# Side-chain variants of a minibinder against ribonuclease VapC

The target was an archaeal ribonuclease VapC.

Target sequence: MASRYLLDASALYPLVLRLRENILAYTGLFAALDLTVYEVGNVIWKEYRRGRVRDPLVVARLFQEILGNVQVLRLQAHLREVVELATSENLTFYDASYLYAARAHGMKLVTEDNDLQRFPESISIEQLLRELELQV

Starting binder sequence: HRLVTQDDGRAFIAAVKRIFEENPNMTSAQLEVLANFAGRVKDSAKANPDVTPEMKQRVTKTYLRVGYSLELAIQAEN

A model of the two together, with the target as the first chain:
Amino acid sequence: MASRYLLDASALYPLVLRLRENILAYTGLFAALDLTVYEVGNVIWKEYRRGRVRDPLVVARLFQEILGNVQVLRLQAHLREVVELATSENLTFYDASYLYAARAHGMKLVTEDNDLQRFPESISIEQLLRELELQV
Amino acid sequence: HRLVTQDDGRAFIAAVKRIFEENPNMTSAQLEVLANFAGRVKDSAKANPDVTPEMKQRVTKTYLRVGYSLELAIQAEN
Repeated sequence: MASRYLLDASALYPLVLRLRENILAYTGLFAALDLTVYEVGNVIWKEYRRGRVRDPLVVARLFQEILGNVQVLRLQAHLREVVELATSENLTFYDASYLYAARAHGMKLVTEDNDLQRFPESISIEQLLRELELQV
Repeated sequence: HRLVTQDDGRAFIAAVKRIFEENPNMTSAQLEVLANFAGRVKDSAKANPDVTPEMKQRVTKTYLRVGYSLELAIQAEN
């Protein structure tokens, strides 16, 4: 099954809220980076430290279920190309990794990050939901 | 711990439906307790070869209903 949408970490939380109990019906269309696991884990840890999440393992189990059902992309040894993209477009290395991967795989990048939304590959959650309606 | 059976899956689905019907405004603390339980039921049902793929899907969908409800409650409280 070929994924069409690369999700960054900013897109996962809104998708849980918008796709609700049906999210696994769509995960065959989604990809994430191996980086995404680290980003999600760091967010859960920080929310625990801030007292917003009392049981981080309960939250981690939920996102593990979702991420375990999407295609995981690994950046090949393309460090030079990602650094070049980051510097030329004034992006963090992590944001450039998402943009690079979306371009390399011919995917749309689903993101709520303002720094990434300016690129033609990028769509918002709202745009994703409109496209899913046309294709489901 | 014994694995969740086909009948346990049906009972779990019915119980969660009733809990939401009777408790429309659960807090994140209440939903964390429910989500922990639901996650263990889901994992156990998935591990049991005697549970049908259809029941595994139904149990997982029920678990995800609890999961998004928890995230919604966390958002509303923060």

All structures and binding effects described here were computed rather than measured, and they may be mistaken.

## Helices 2 and 3 of the binder

Our calculations indicated that K42E, in helix 2 of the binder, disfavored complex formation with the target. The original lysine had packed against target E65 and formed a salt bridge with it, while lying near the like charge of target R61. Glutamate inverted this arrangement, pairing with R61 and facing the like charge of E65. The backbone of binder G39 gained a hydrogen bond to R61, but binder Y63 lost its packing on E65. Pairing with E65 therefore seemed the more useful option, and the starting design remained the running best.

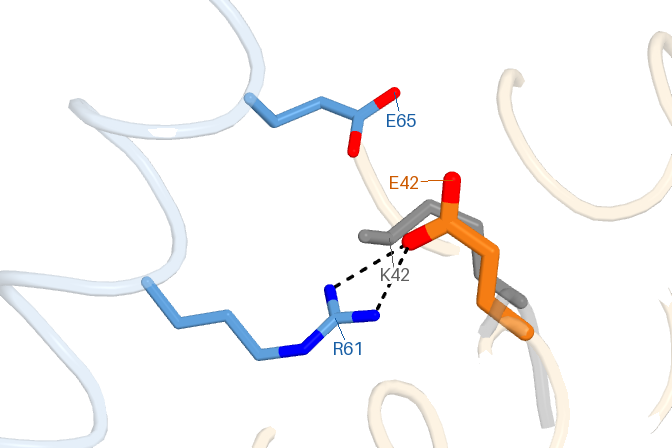
Binder mutation K42E beside target R61 and E65, with the old side chain in gray, the new one in orange and target residues in blue. These views use one predicted model apiece and draw its polar contacts as dashes; a bond that most other predictions lack is treated as absent in the text.

The Y68F variant, altered in helix 3, was predicted to bind the target far more avidly than the running best. Tyrosine had packed against target V16, R20 and E21 and hydrogen-bonded to R20 and E21. Phenylalanine gave up those bonds but kept the packing and, in a shifted pose, also reached target L62 and I66. Removing the hydroxyl probably let the ring settle among these nonpolar side chains. In the new pose, binder Q57 hydrogen-bonded to the backbone of target L24 and binder T60 met target L24 and E65, while binder E32 and N36 parted from target R54 and V58, respectively. Y68F was carried forward.

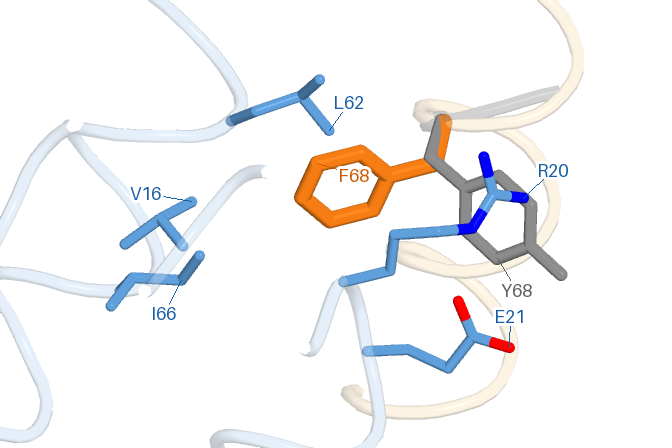
Y68F among target V16, R20, E21, L62 and I66, with the old binder laid onto the new pose.

The E32R form of the binder gripped the target more tightly in the predictions. Since the change of pose, this helix 2 glutamate had lacked a consistent partner, whereas arginine formed a salt bridge with D55 in a target loop. A long, positively charged side chain appeared well suited to reaching that carboxylate, and E32R joined Y68F in the running best.

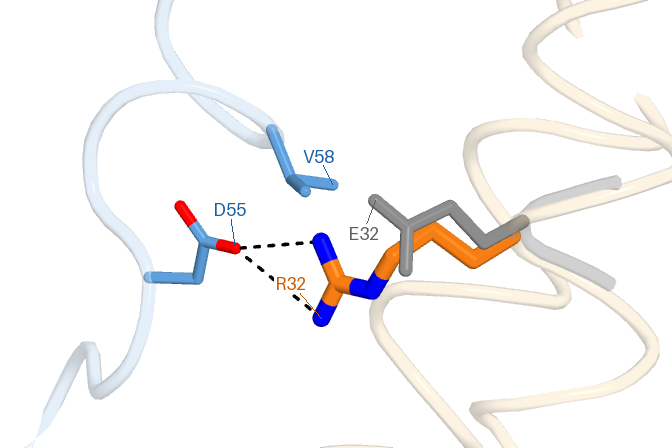
E32R with target D55 and V58.

Our calculations indicated that F12R and E71N together strongly disfavored complex formation. Binder F12, in helix 1, had made no lasting contact with the target, and binder E71, in helix 3, had rested on target V59. The variant could not be placed reliably on the target, leaving no new contacts to interpret. Replacing an aromatic residue with a charged one may have disturbed the binder's own fold, but this variant could not separate the two mutations, and it was set aside.

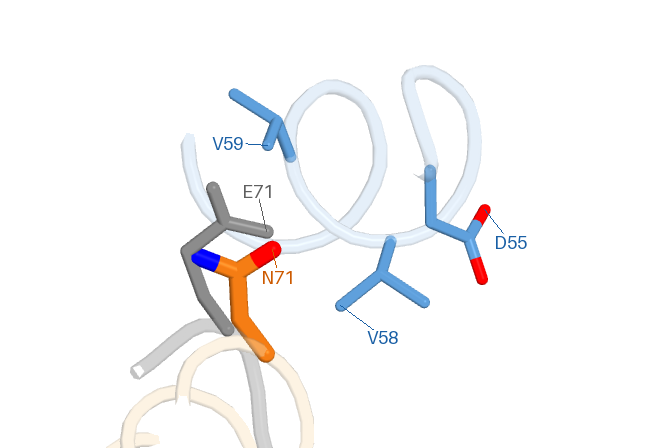
E71N, one of the paired mutations, with target D55, V58 and V59.

## The middle and C-terminal turns of helix 3

The F68Q variant was expected to bind far less avidly than the running best. The phenyl ring had contacted target V16, R20, E21, L62 and I66, and with glutamine no dependable model of the complex emerged. A flexible, polar amide was presumably a poor substitute for a broad hydrophobic surface at this site. F68 was retained.

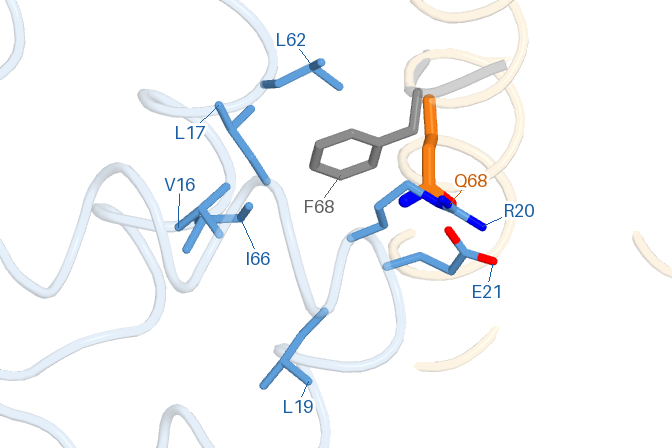
F68Q laid onto the earlier design's pose, amid target residues including V16, R20, E21, L62 and I66.

As modelled, the I74G form held the target less tightly. Isoleucine had lain against target R54, which glycine scarcely reached. Binder E71 gained packing on R54 and hydrogen bonds to the target backbone at R54 and D55, but binder N78 lost its packing on R54, as did binder F68 on target E21. The loss of side-chain surface, perhaps compounded by the low helix propensity of glycine, apparently outweighed the new bonds. I74 was kept.

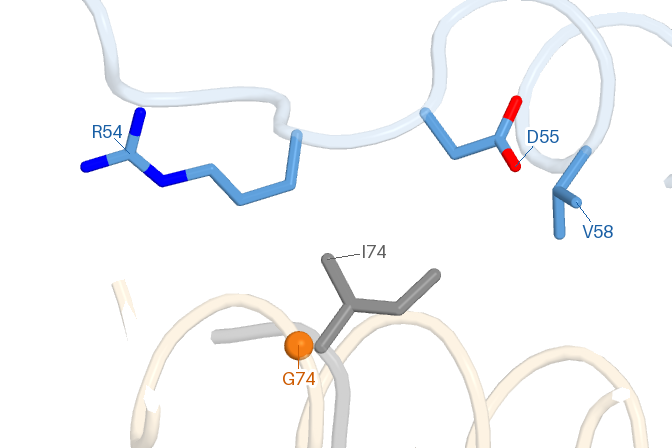
I74G beside target R54, D55 and V58.

The calculations indicated that G67V disfavored complex formation. Glycine had only grazed target V58 and L62, whereas valine packed against L62, and target R61 gained hydrogen bonds with binder N36, Y63 and the backbone of A35. However, binder L64 and F68 both lost contact with target I66, and binder E71 left target V59. The added bulk may have propped the helix away from the surface its neighbors had occupied, and glycine stayed.

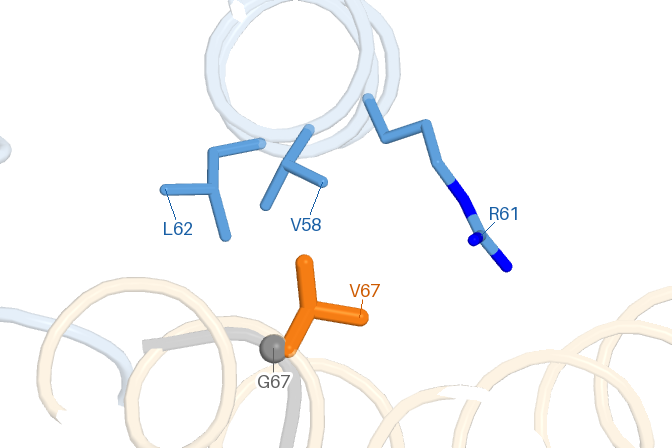
G67V with target V58, R61 and L62.

The E71Q variant was predicted to bind about as well as the running best. Glutamine rested on target V59 just as glutamate had, suggesting that this contact did not need a negative charge. Binder I74 gained packing on target D55 and binder Q75 a hydrogen bond to the backbone of target R54, but with no evident net benefit, and the mutation was not adopted.

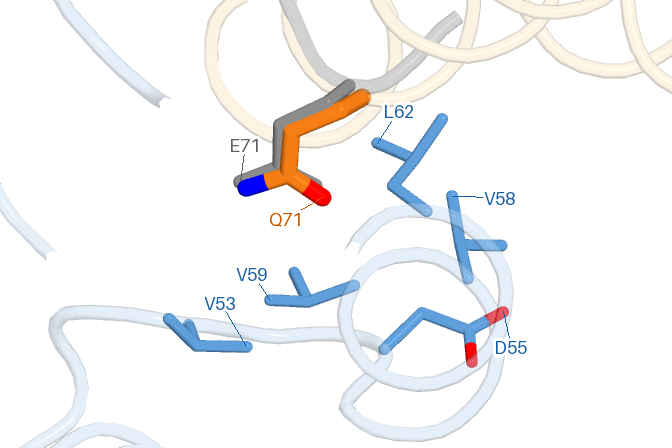
E71Q among target V53, D55, V58, V59 and L62.

The L70F form had a looser computed grip on the target. Both leucine and phenylalanine packed against target V58, so the larger ring found no additional partner. Farther along the helix, the hydrogen bond between binder K61 and target N22 disappeared. Accommodating the ring may have displaced the helix a little, although the local contacts did not explain the decline. L70 remained.

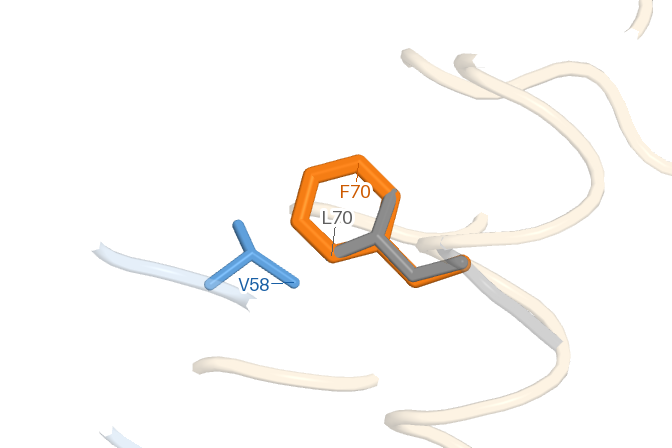
L70F next to target V58.

Our calculations indicated that F68Y, which restored the starting residue, strongly disfavored complex formation. Tyrosine hydrogen-bonded to the target backbone at V16 and R20 and still packed against target R20, E21 and L62, but it lacked the packing of phenylalanine on target V16 and I66. As in the earlier comparison of these residues, satisfying the hydroxyl seemed to come at the expense of more valuable nonpolar contact. The running best kept F68.

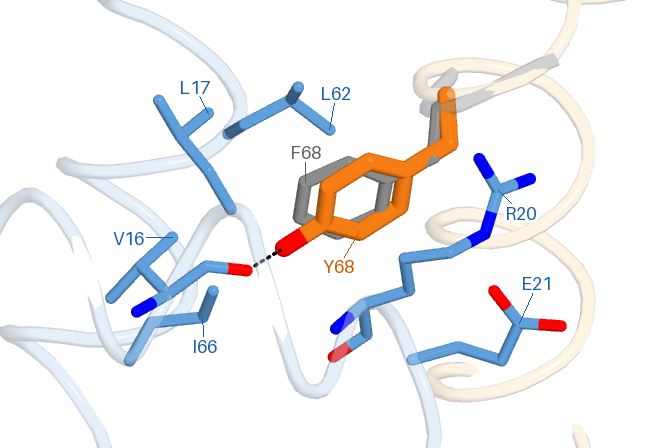
F68Y among target V16, L17, R20, E21, L62 and I66.

The R65K variant was expected to bind about as avidly as the running best. Arginine and lysine each lay against target E21, and both offer a long aliphatic stem ending in a positive charge. The guanidinium group thus appeared to supply nothing essential, and binder R65 was left in place.

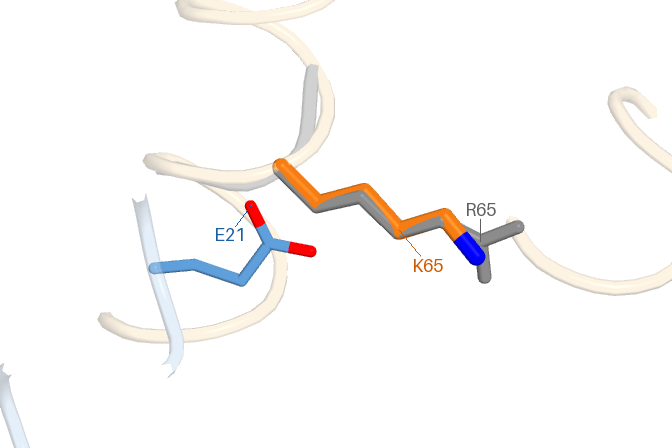
R65K beside target E21.

The form carrying both E71N and L72D was predicted to grip the target more tightly. Binder L72 had had no regular partner on the target, whereas aspartate formed a salt bridge with target R20. At position 71, packing on target V59 gave way to marginal contact with V58 and V59. Nearby, binder I74 moved from target R54 to D55, and binder Q75 packed against R54 and hydrogen-bonded to its backbone. Binder N78 lost a hydrogen bond to R54, and binder F68 its packing on target E21.

The new salt bridge was a plausible source of the gain, but neither mutation was tested alone, and both were carried forward. The presence of E71N here also suggested, without proving, that F12R had been the damaging member of the earlier pair.

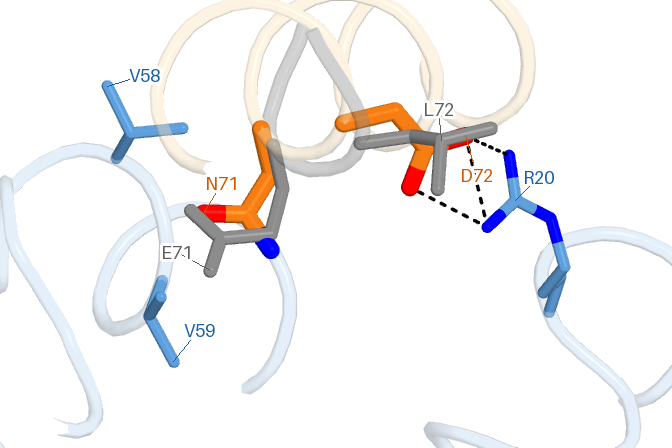
E71N and L72D with target R20, V58 and V59.

Our calculations indicated that N71V was neutral toward complex formation. Like asparagine, valine only brushed target V58 and V59, and its contact with target L62 was similarly faint. Binder I74 regained target R54 while losing V58. Valine seemed to sit too far from these nonpolar residues to profit from its hydrophobicity, and N71 was retained.

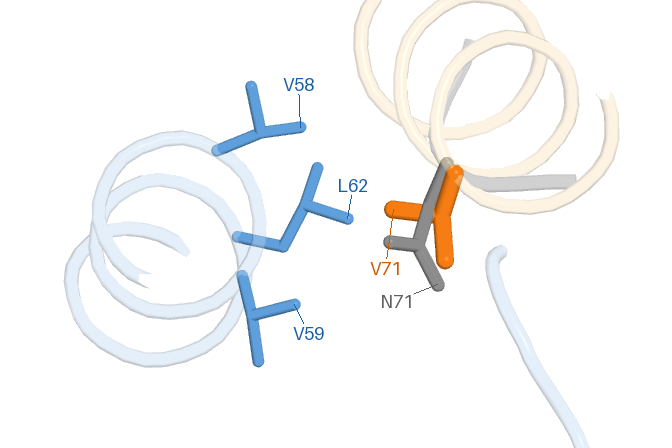
N71V with target V58, V59 and L62.

The variant combining S69W and D72W was predicted to bind less avidly than the running best. Binder S69 had been at the very edge of contact with target R20, and binder D72 had formed a salt bridge with it. Neither tryptophan engaged the target consistently. Binder N78 gained packing on target R54, while binder I74 lost target V58. Loss of the ion pair was a reasonable explanation, although the effect of S69W could not be separated from it, and neither mutation was kept.

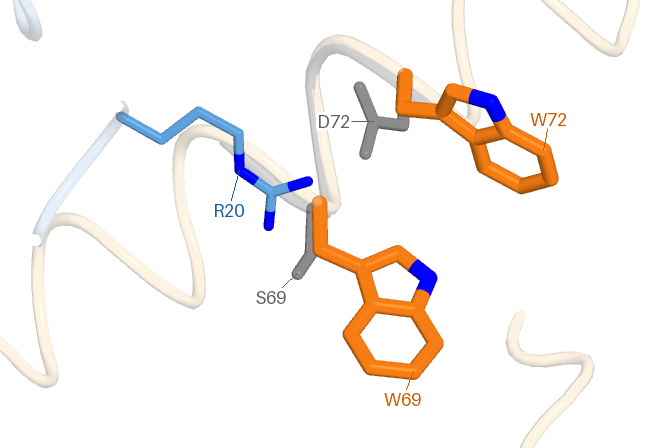
S69W and D72W with target R20.

## The ends of helix 3 and the surface between them

In the models, the T60V form gripped the target about as tightly as the running best. Threonine and valine have nearly the same branched shape, and both packed against target L24 and E65, so shape probably mattered more here than the hydroxyl. Binder K61 gained contact with L24, and the backbone of binder E77 a hydrogen bond to target R54, without a clear advantage. T60 stayed.

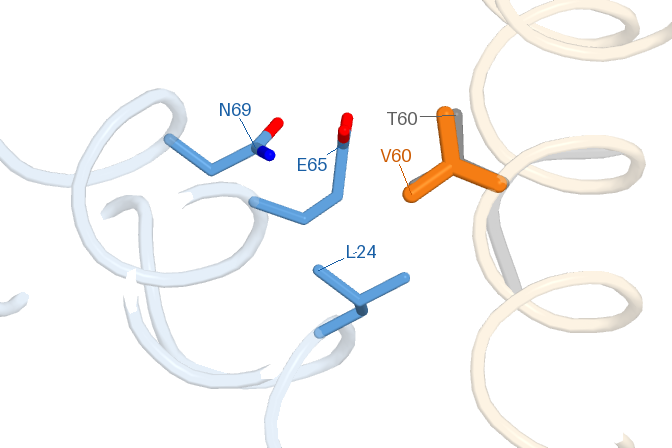
T60V with target L24, E65 and N69.

The calculations indicated that K46R together with I74E disfavored complex formation. In helix 2, arginine preserved the salt bridge that binder K46 had made with target E65. At position 74, packing against target D55 and V58 was replaced by a carboxylate close to the like charge of D55. Binder Q75 also lost its packing on target R54, although binder N78 gained a hydrogen bond there. The contacts pointed to I74E as the likelier cause, in keeping with I74G, but did not isolate it. The pair was discarded.

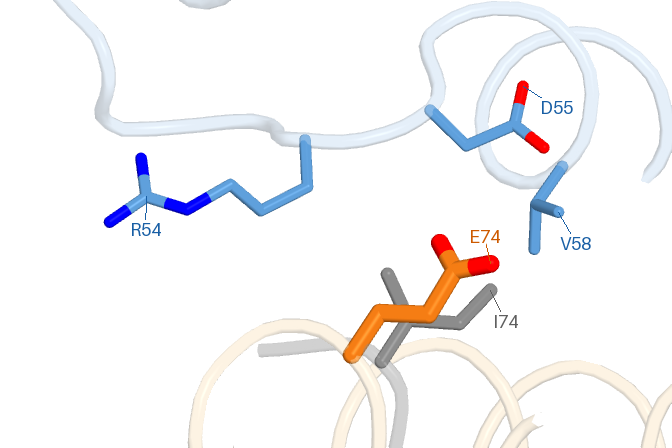
I74E, one of the paired mutations, with target R54, D55 and V58.

The F68K variant was expected to bind much less avidly than the running best. Phenylalanine had been seated against target V16, R20, L62 and I66, whereas the lysine variant yielded no trustworthy bound arrangement. Placing a positive charge among nonpolar residues and beside R20 would probably be costly, quite apart from the loss of the ring. F68 was again retained.

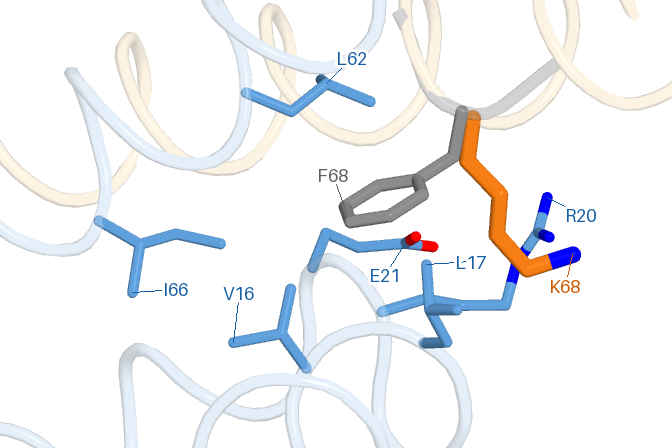
F68K laid onto the earlier design's pose, with target V16, L17, R20, E21, L62 and I66.

The Q57Y form was computed to hold the target about as tightly as the running best. Glutamine had hydrogen-bonded to the backbone of target L24, while tyrosine instead lay against target L24 and A25. Binder K61 gained packing on target N22, and binder I74 lost it on target V58. These exchanges appeared roughly to cancel, and Q57 was kept.

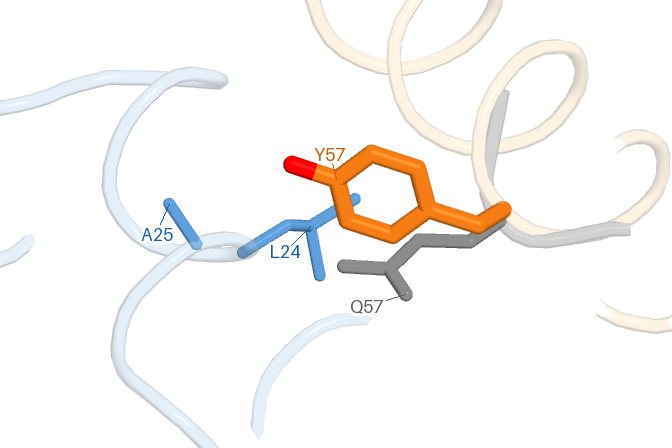
Q57Y beside target L24 and A25.

Our calculations indicated that E77M, in the binder's C-terminal loop, strongly disfavored complex formation. Glutamate had made only glancing contact with target R54, yet the methionine variant could not be positioned on the target with any certainty. So slight a contact did not explain so large an effect, although longer-range attraction to this basic target loop might have contributed. The mutation was not adopted.

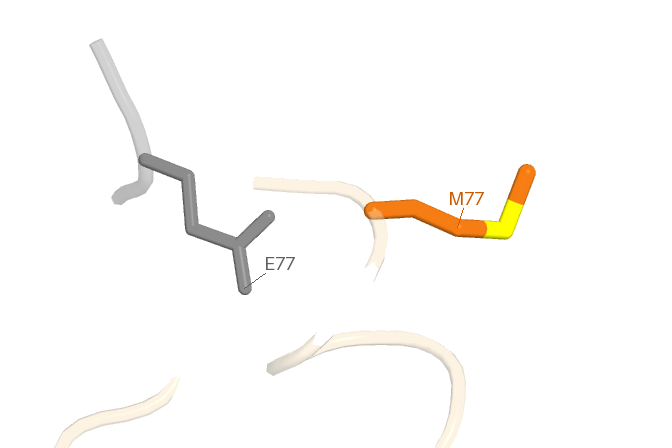
E77M laid onto the earlier design's pose, with no target residue near enough to be drawn.

## The interface as a whole

The best design overall carried E32R, Y68F, E71N and L72D. It was predicted to bind far better than the starting design, and its interface was modelled with confidence.

Final binder sequence: HRLVTQDDGRAFIAAVKRIFEENPNMTSAQLRVLANFAGRVKDSAKANPDVTPEMKQRVTKTYLRVGFSLNDAIQAEN

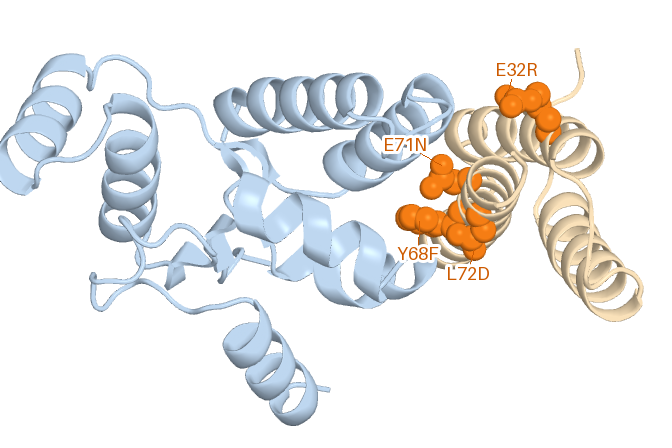
The whole final complex, with the target in pale blue, the binder in pale orange and the side chains that differ from the start as orange spheres.

The predictions favored a binder that laid the hydrophobic face of helix 3 across the target's helices. At its center, binder F68 contacted target V16, R20, L62 and I66, while binder L64, which was never varied, contacted target E21, L24, L62, E65 and I66. Position 68 was best served by a nonpolar aromatic ring, since tyrosine, glutamine and lysine all fared far worse. Nearby, the models preferred glycine to valine at 67, leucine to phenylalanine at 70, and isoleucine at 74, where it lay against target D55 and V58.

Around this core, the predictions favored complementary charges: binder R32 against target D55, despite the nearby like charge of target R61, and binder K42 and K46 against target E65. An acidic residue at binder position 72, facing target R20, also appeared useful, although that evidence came only from paired mutations. Binder positions 57, 60, 65 and 71 were more permissive, accepting the single substitutions tried with little predicted change.

The changes to avoid, on this evidence, were polar or charged groups at binder position 68, added bulk at 67 or 70, charge reversal at 42, removal of the side chain at 74 and, for unclear reasons, methionine in place of E77. Arginine at 12, glutamate at 74 and tryptophan at 69 and 72 were also suspect, though each was disfavored only in combination with another mutation.